Target, a DUF1858 domain-containing protein from a Candidatus Woesearchaeota archaeon: MENEPKIKANKGMSFFELIEKFPQSTEILQNNGLHCMGCMMAKVESVEQGCKMHGMDDAQIDKMIEEINGEVPNKKTDN

Starting antibody Fv, heavy and light variable domains: VH: EVQLLESGGDLIQPGGSLRLSCAASGVTVSDYYMSWVRQAPGKGLEWVSIILVSGTTFYADSVKGRFTISRDNSKNTLYLQMHSLRAEDTAVYYCARNTFFPGMDVWGKGTTVTVSS VL: DIVMTQSPSFLSASVGDRVTITCRASQGIIDALAWYQQKPGKAPKLLIQAASTLQSGVPSRFSGSGSGTEFTLTISSLQPEDFATYYCQQSFDTPFTFGQGTKVEIK

Predicted starting complex, target first:
């Protein structure tokens, strides 16, 4: 792994872990239609598994994770 | 079109065993949470078991230790293995596909289990 | 176990009536609540999940509301095909219990 050893959101996390460690993820999940989960399900299923059941493909999931991590390309012009 | 078709329901004596099958088409069983729900004659719905995409399983207290939910991905089929059957297990058994929330948005037609001496 | 209690257990209404069915949870379940319709001899049909999310293909006269412990299913203008038994189900924690059902008869 070339990444620094620091905590980043990833699609292998459970939804519970994601929300607990990255509170900003709550709104991003809601914006992707992932706003209601059973408490037990959120603790045992990975973000990837749940998102795929919700109809998201790999690219959509990766983009959501990038957004949670604040990893966006430099999209806006510096003014 | 997504379809679920149960089979394996039968008349059996108390203490007996049955395996119910749920053949799926138009959907890959391993991609979804899948549930069994039963309904005794003239009664309401009772959730029985769920298997998650991860393979993790959960059961109603009334069947825990006697019933096992499983799937065979090569046959695209969900199973409910039932042991130590009791009269109160008499019901129509439905398999269902769960959504993420996890409501059950696709249901089979049901298969009837009758436990009687 | 989370106990789901529906009211009324039985109702009779005329075509065009507004019908409301209530479901109460024995503890808070946020919005982890689904509504099903079941006609005699048929499997249940999912109407609403996440308390208020209408499923594809379900007529817009059906709506759901509520959070926490009290939830309602509303049929804004009852149709003849709405004769059925309606069930709520919580999905907050296992076992995912159903309410006892509400049978709706059309006068």
């Amino acid at each position: 792994m070339e990444n620094e050893p620091k905590i980043k959101a990833n699609k292998g996390m459970s939804f519970f872990e994601l929300i607990e460690k990255f509170p900003q993820s709550t709104e991003i999940l809601q914006n992707n239609g992932l706003h209601c989960m059973g408490c037990m399900m959120a603790k045992v299923e990975s973000v990837e598994q749940g998102c795929k059941m919700h109809g998201m493909d790999d690219a959509q999931i990766d983009k959501m994770i990038e957004e949670i991590n604040g990893e966006v390309p430099n999209k806006k012009t510096d003014n | 079109e997504v379809q679920l078709l149960e089979s394996g329901g039968d008349l059996i004596q108390p203490g007996g065993s049955l395996r119910l099958s749920c053949a799926a088409s138009g959907v890959t069983v391993s991609d979804y949470y899948m549930s069994w729900v039963r309904q005794a004659p003239g009664k309401g719905l009772e959730w029985v078991s769920i298997i998650l995409v991860s393979g993790t399983t959960f059961y109603a207290d009334s069947v825990k230790g006697r019933f096992t939910i499983s799937r065979d991905n090569s046959k695209n089929t969900l199973y409910l293995q039932m042991h130590s059957l009791r009269a109160e297990d008499t019901a129509v058994y439905y398999c269902a596909r769960n959504t993420f929330f996890p409501g059950m948005d696709v249901w089979g037609k049901g298969t009837t289990v009758t436990v009687s001496s | 176990d989370i106990v789901m209690t529906q009211s009324p257990s039985f109702l009779s209404a005329s075509v065009g009536d507004r019908v409301t069915i209530t479901c109460r949870a024995s503890q808070g379940i946020i919005d982890a609540l689904a509504w099903y319709q079941q006609k005699p001899g048929k499997a249940p049909k999912l109407l609403i999940q996440a308390a208020s999310t209408l499923q594809s293909g379900v007529p817009s006269r059906f709506s759901g509301s509520g959070s926490g412990t009290e939830f309602t299913l509303t049929i804004s203008s009852l149709q003849p095909e709405d004769f059925a038994t309606y069930y709520c189900q919580q999905s907050f924690d296992t076992p995912f219990t159903f309410g006892q059902g509400t049978k709706v008869e059309i006068k």

The site combines helical target residues, including F15, M40, M41 and M53, with a loop running from G33 to C39. The heavy chain covers M41, E45, M53 and their neighbors, and both chains reach C36 and M40. Antibody residues are marked heavy or light and numbered sequentially along each chain; residues without a chain name are the target's. All structures and binding effects here are inferred by computation, not observed. Each mutant is built on and compared with the parent, the best design so far.

The first mutant combines heavy S54→L, F58→T and F101→W. In the parent, the serine hydrogen-bonds to E45, and the phenylalanines rest on M40 and C36, respectively. The mutant ranks worse. It has no reliable pose, so the cause is uncertain, although leucine cannot supply the serine's side-chain hydrogen bond.

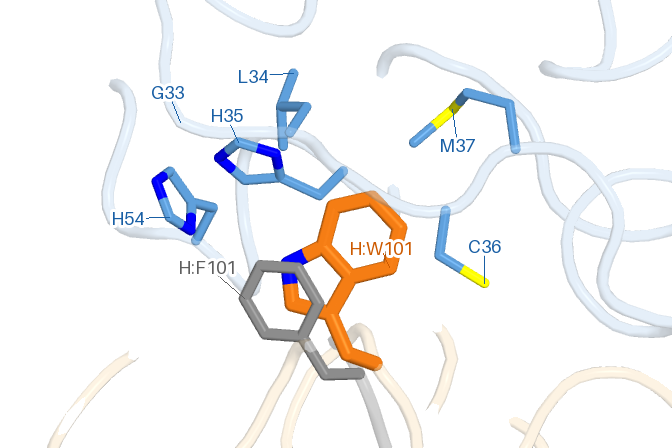
Heavy F101→W is shown near target G33 to M37 and H54, with the old side chain gray, the new one orange and the target's residues blue. Each close-up shows one of several predicted models, with close polar atoms joined by dashes; a bond that most other predictions lack is treated as absent in the text.

Heavy Y33→W and F101→P replace a tyrosine lying against M41, E45 and M53 and the phenylalanine at C36. Predicted affinity is far higher, and this mutant becomes the parent. The tryptophan keeps the tyrosine's partners, adds M40 and V44, and hydrogen-bonds to E45. The proline still meets C36, while the backbone of heavy F100 gains a hydrogen bond to H54. A broader ring and a stiffer CDR-H3 loop may both help, outweighing the contacts that heavy L52 and light F96 lose with M41.

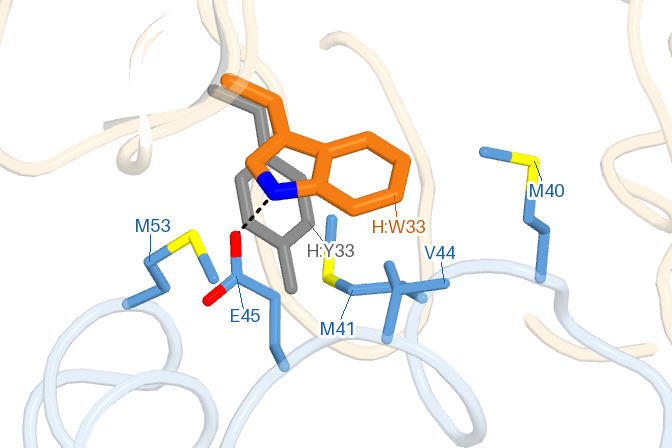
Heavy Y33→W appears with target M40, M41, V44, E45 and M53.

Next come heavy Y32→W and light F96→I, at residues that contact M53 and M40, respectively. The pair is predicted to be deleterious. The new tryptophan still lies on M53, but the isoleucine only grazes M41, and heavy W33 loses M40 and V44. Thinner packing around M40 may cost more than a new hydrogen bond from light D31 to H35 returns.

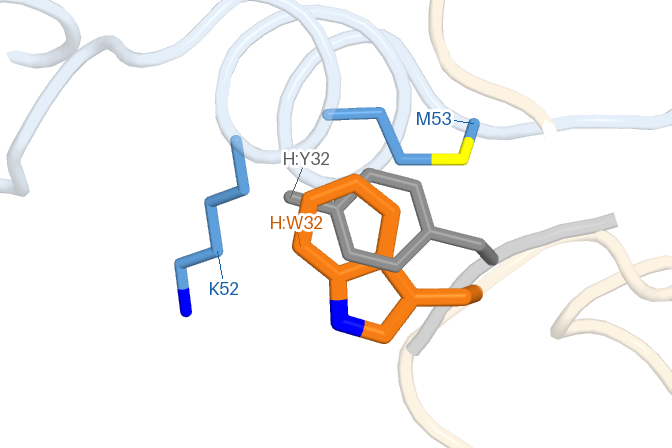
Heavy Y32→W is drawn beside target K52 and M53.

Heavy D31→F is tested with light S91→I and F92→H. The backbones of the aspartate and serine hydrogen-bond to Q49 and M40, respectively, and light F92 sits against G38. This mutant is predicted to bind more weakly. Light I91 keeps the M40 bond and light H92 bonds to the backbones of G38 and M40, but heavy F31 gives up Q49 and hardly reaches M53. Leaving a large nonpolar ring with so little to cover is one plausible cost.

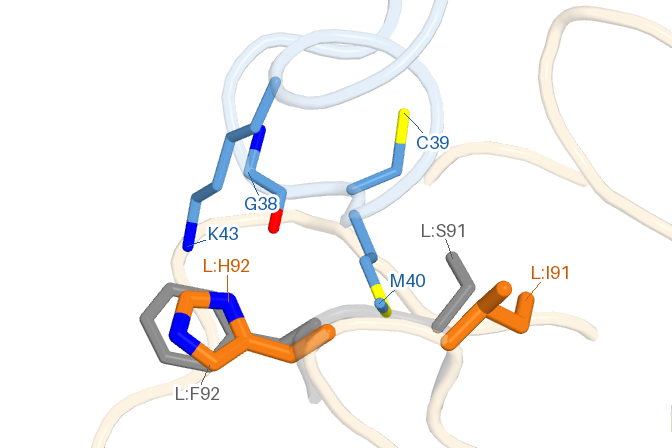
Light F92→H and S91→I are shown with target G38, C39, M40 and K43.

Heavy V53→R changes a valine touching E45 and Q49, and light F92→Y adds a hydroxyl to the ring on G38. Together they are predicted to stabilize the complex, and both are carried forward. The arginine keeps the valine's partners and forms a salt bridge with E45, the tyrosine stays on G38, and heavy F100 picks up C39. Charge pairing is the likeliest source of the gain, though neither mutation is tested alone.

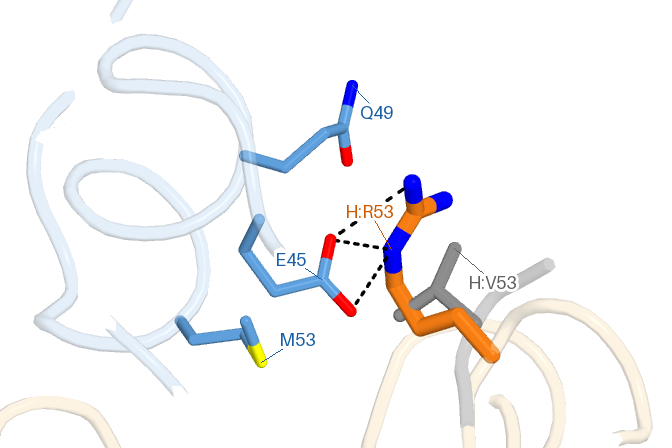
Heavy V53→R is seen with target E45, Q49 and M53.

Heavy P101→S and light F96→Y alter the proline, now against G33 and L34, and the ring on M40. Predicted affinity is much lower. Both new residues only skim the target, heavy F100 loses C39 and its bond to H54, and heavy P102 leaves M41. Serine may let CDR-H3 relax out of shape, and the added hydroxyl may suit the methionine surface poorly.

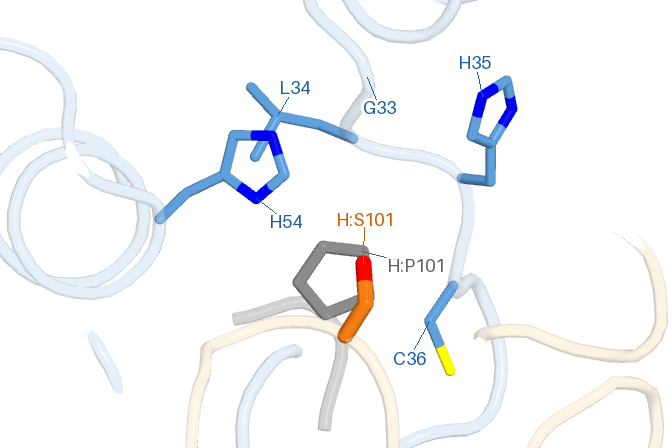
Heavy P101→S is shown near target G33 to C36 and H54.

The following mutant carries heavy N98→L with light I30→V and S91→W. The asparagine only brushes M41 and M53, the isoleucine contacts M37 and G38, and the serine bonds to M40 backbone to backbone. It ranks better and becomes the parent. Heavy L98 now packs against M41, light V30 retains G38, and light W91 preserves the backbone bond. Heavy P101 regains C36 as heavy F100 releases C39. Matching a nonpolar leucine to a methionine probably helps, while the contacts say little about the tryptophan ring's role.

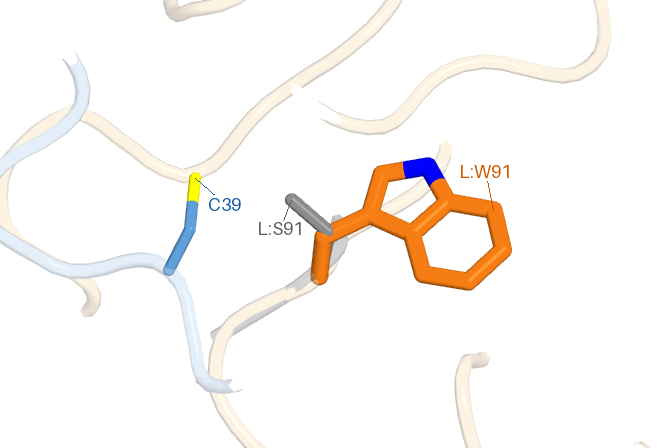
Light S91→W is drawn next to target C39.

Heavy Y32→M and light W91→Y replace the ring on M53 and the residue bonded to the M40 backbone. They are predicted to destabilize the complex strongly. The methionine still meets M53, while light Y91 settles on C39 and the M40 bond passes to light Y92. Heavy L98 loses M41, heavy P101 loses G33, and heavy T99 loses a hydrogen bond to the M53 backbone. These scattered losses suggest that the whole interface has shifted.

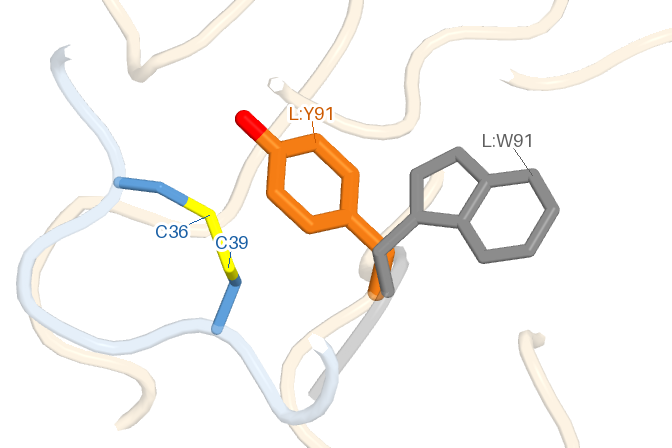
Light W91→Y appears with target C36 and C39.

Heavy W33→Y restores the starting residue in place of the ring spanning M40, M41, V44, E45 and M53, while heavy P102→G removes a proline touching C39 and M41. The mutant ranks far worse, and its pose is too uncertain to interpret. Since the starting design docks with tyrosine at this position, suspicion falls especially on glycine, which offers little packing and much flexibility.

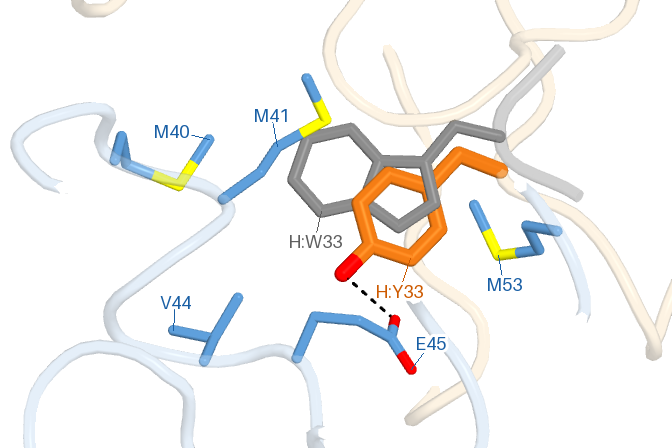
Heavy W33→Y is shown with target M40, M41, V44, E45 and M53.

Two conservative mutations, heavy Y32→F and R53→K, change the tyrosine on M53 and the arginine paired with E45. The predicted effect is deleterious. Phenylalanine keeps M53. Lysine touches E45, Q49 and M53 and hydrogen-bonds to Q49, but makes no salt bridge. Positive charge alone therefore seems insufficient, perhaps because arginine's longer, forked side chain fits the carboxylate better.

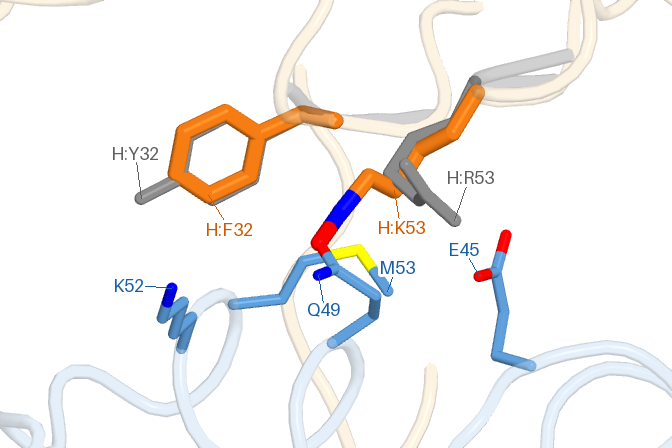
Heavy R53→K and Y32→F are drawn with target E45, Q49, K52 and M53.

Heavy W33→Y returns alongside heavy R53→T, so both residues that make polar contacts with E45 here are changed. This mutant is predicted to bind much more weakly. Tyrosine still hydrogen-bonds to E45 and covers M41 and M53, but misses M40 and V44. Threonine just reaches Q49. The smaller covered surface and missing salt bridge probably both matter.

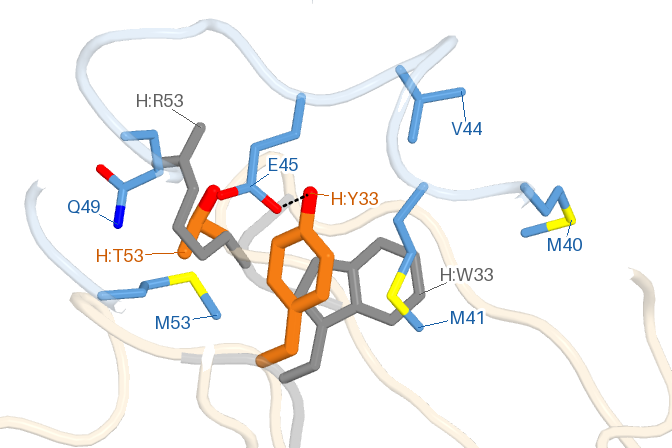
Heavy W33→Y and R53→T appear with target M40, M41, V44, E45, Q49 and M53.

Heavy L52→Y and P102→R are combined with light D31→E. The leucine is in faint contact with M40 and V44, and the proline rests on C39 and M41. The aspartate lies against C36 and M37 and hydrogen-bonds to the backbones of M37 and G38. Predicted affinity falls sharply, and no dependable pose emerges. Arginine may be unwelcome against the sulfur-rich surface, or glutamate too long for those backbone bonds, but the effects cannot be separated.

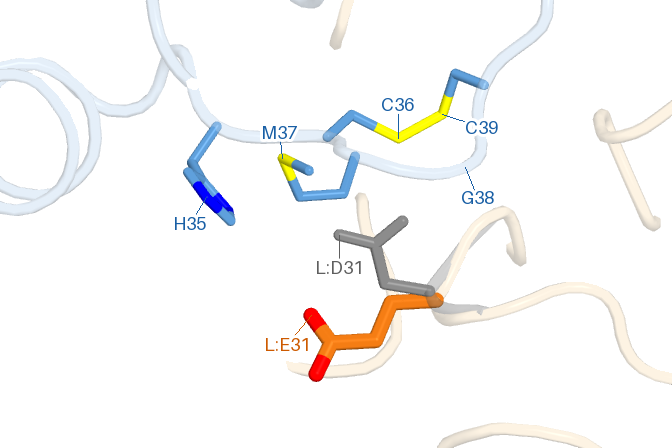
Light D31→E is shown near target H35 to C39, with the mutant laid onto the parent's pose.

Heavy L52→E, heavy P101→L and light F96→I change the leucine near M40 and V44, the proline on G33, L34 and C36, and the ring on M40. The combination is predicted to be strongly deleterious. Glutamate only grazes V44, the new leucine moves to H54, and isoleucine finds no lasting partner. Heavy F58, L98 and T99 also lose their contacts. As with serine, replacing the proline may reshape CDR-H3, and the new negative charge may be repelled by E45.

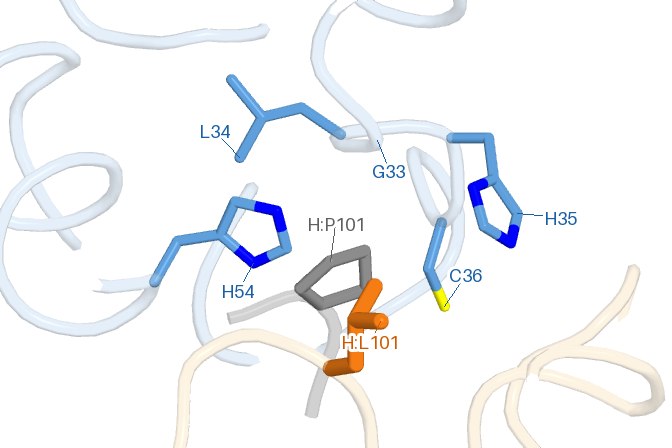
Heavy P101→L is seen with target G33 to C36 and H54.

Heavy T99→I and light D93→S replace the threonine bonded to the M53 backbone and an aspartate at the fringe of M40. The mutant ranks far worse. Isoleucine has no stable contact, serine meets H35, and heavy R53 no longer packs against E45. Isoleucine is branched like threonine but lacks its hydroxyl, so a lost polar anchor may let the binder slip.

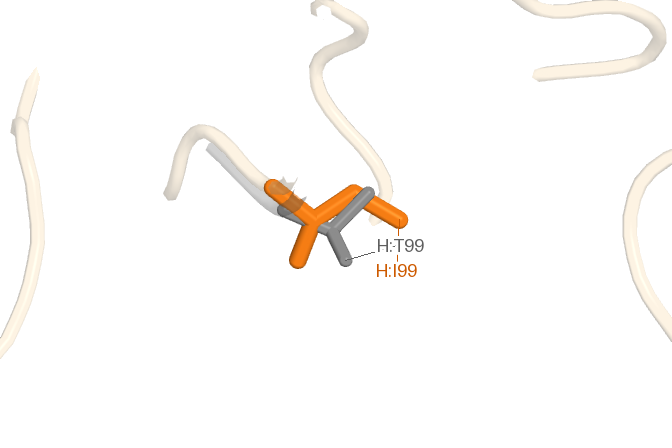
Heavy T99→I is shown with the parent laid onto the mutant's pose and no target residue close enough to draw.

Heavy F100→L is paired with light D93→M, at the same peripheral aspartate. The phenylalanine nestles among F15, L34, M41, A42 and G50, and its backbone bonds to H54. Predicted affinity is far lower, with no trustworthy pose. Leucine is also hydrophobic but may be too small for this pocket, although the light-chain mutation could contribute.

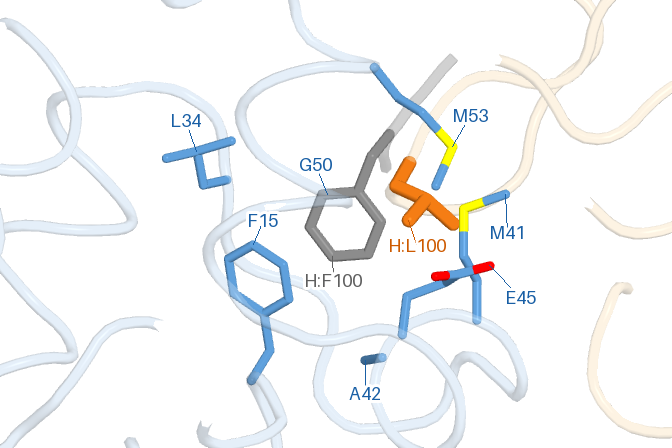
Heavy F100→L is drawn among target F15, L34, M41, A42, E45, G50 and M53, with the mutant laid onto the parent's pose.

Heavy F58→L, heavy F100→G and light Y92→R remove the aromatic rings on M40, in the F15 pocket and on G38, respectively. They are predicted to destabilize the complex severely, and the model cannot place the binder with confidence. Glycine would leave the pocket empty, a likely penalty on top of any from the other mutations.

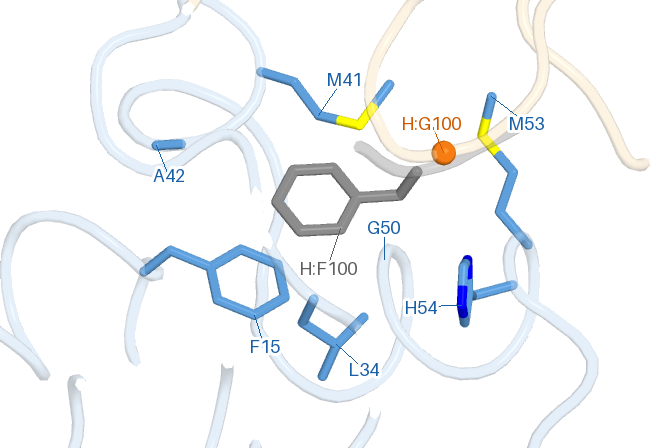
Heavy F100→G is shown with target F15, L34, M41, A42, G50, M53 and H54.

The best design overall carries heavy Y33→W, V53→R, N98→L and F101→P, with light I30→V, S91→W and F92→Y. It ranks far better than the start, and its interface is predicted with confidence.

Its sequence is: VH: EVQLLESGGDLIQPGGSLRLSCAASGVTVSDYWMSWVRQAPGKGLEWVSIILRSGTTFYADSVKGRFTISRDNSKNTLYLQMHSLRAEDTAVYYCARLTFPPGMDVWGKGTTVTVSS VL: DIVMTQSPSFLSASVGDRVTITCRASQGIVDALAWYQQKPGKAPKLLIQAASTLQSGVPSRFSGSGSGTEFTLTISSLQPEDFATYYCQQWYDTPFTFGQGTKVEIK

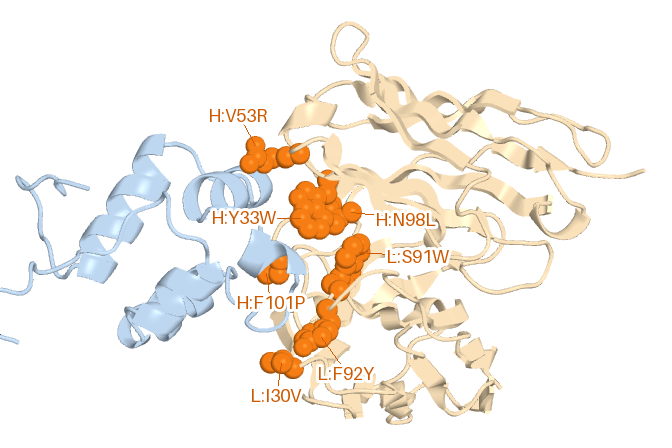
The whole final complex is shown with the target pale blue, the binder pale orange and the side chains that differ from the start as orange spheres.

The predictions favor broad nonpolar cover for this target's methionines, with a few well-placed polar anchors. Because the mutations come in groups, each individual preference is an inference. Heavy W33 spans the surface from M40 to M53, supported by heavy Y32 on M53, heavy L98 on M41, and heavy F58 and light F96 on M40. Heavy F100 supplies an aromatic ring for the pocket at F15, and the prolines at heavy 101 and 102 give compact, rigid contact with the target loop.

The favored polar partners are arginine at heavy 53 for E45, threonine at heavy 99 for the M53 backbone, and aspartate at light 31 for the backbones of M37 and G38. Light W91 holds a backbone bond to M40, while small light V30 and aromatic light Y92 lie against G38. The predictions argue against shrinking the central rings, replacing either CDR-H3 proline, or disturbing these anchors, even with substitutes as similar as lysine for arginine.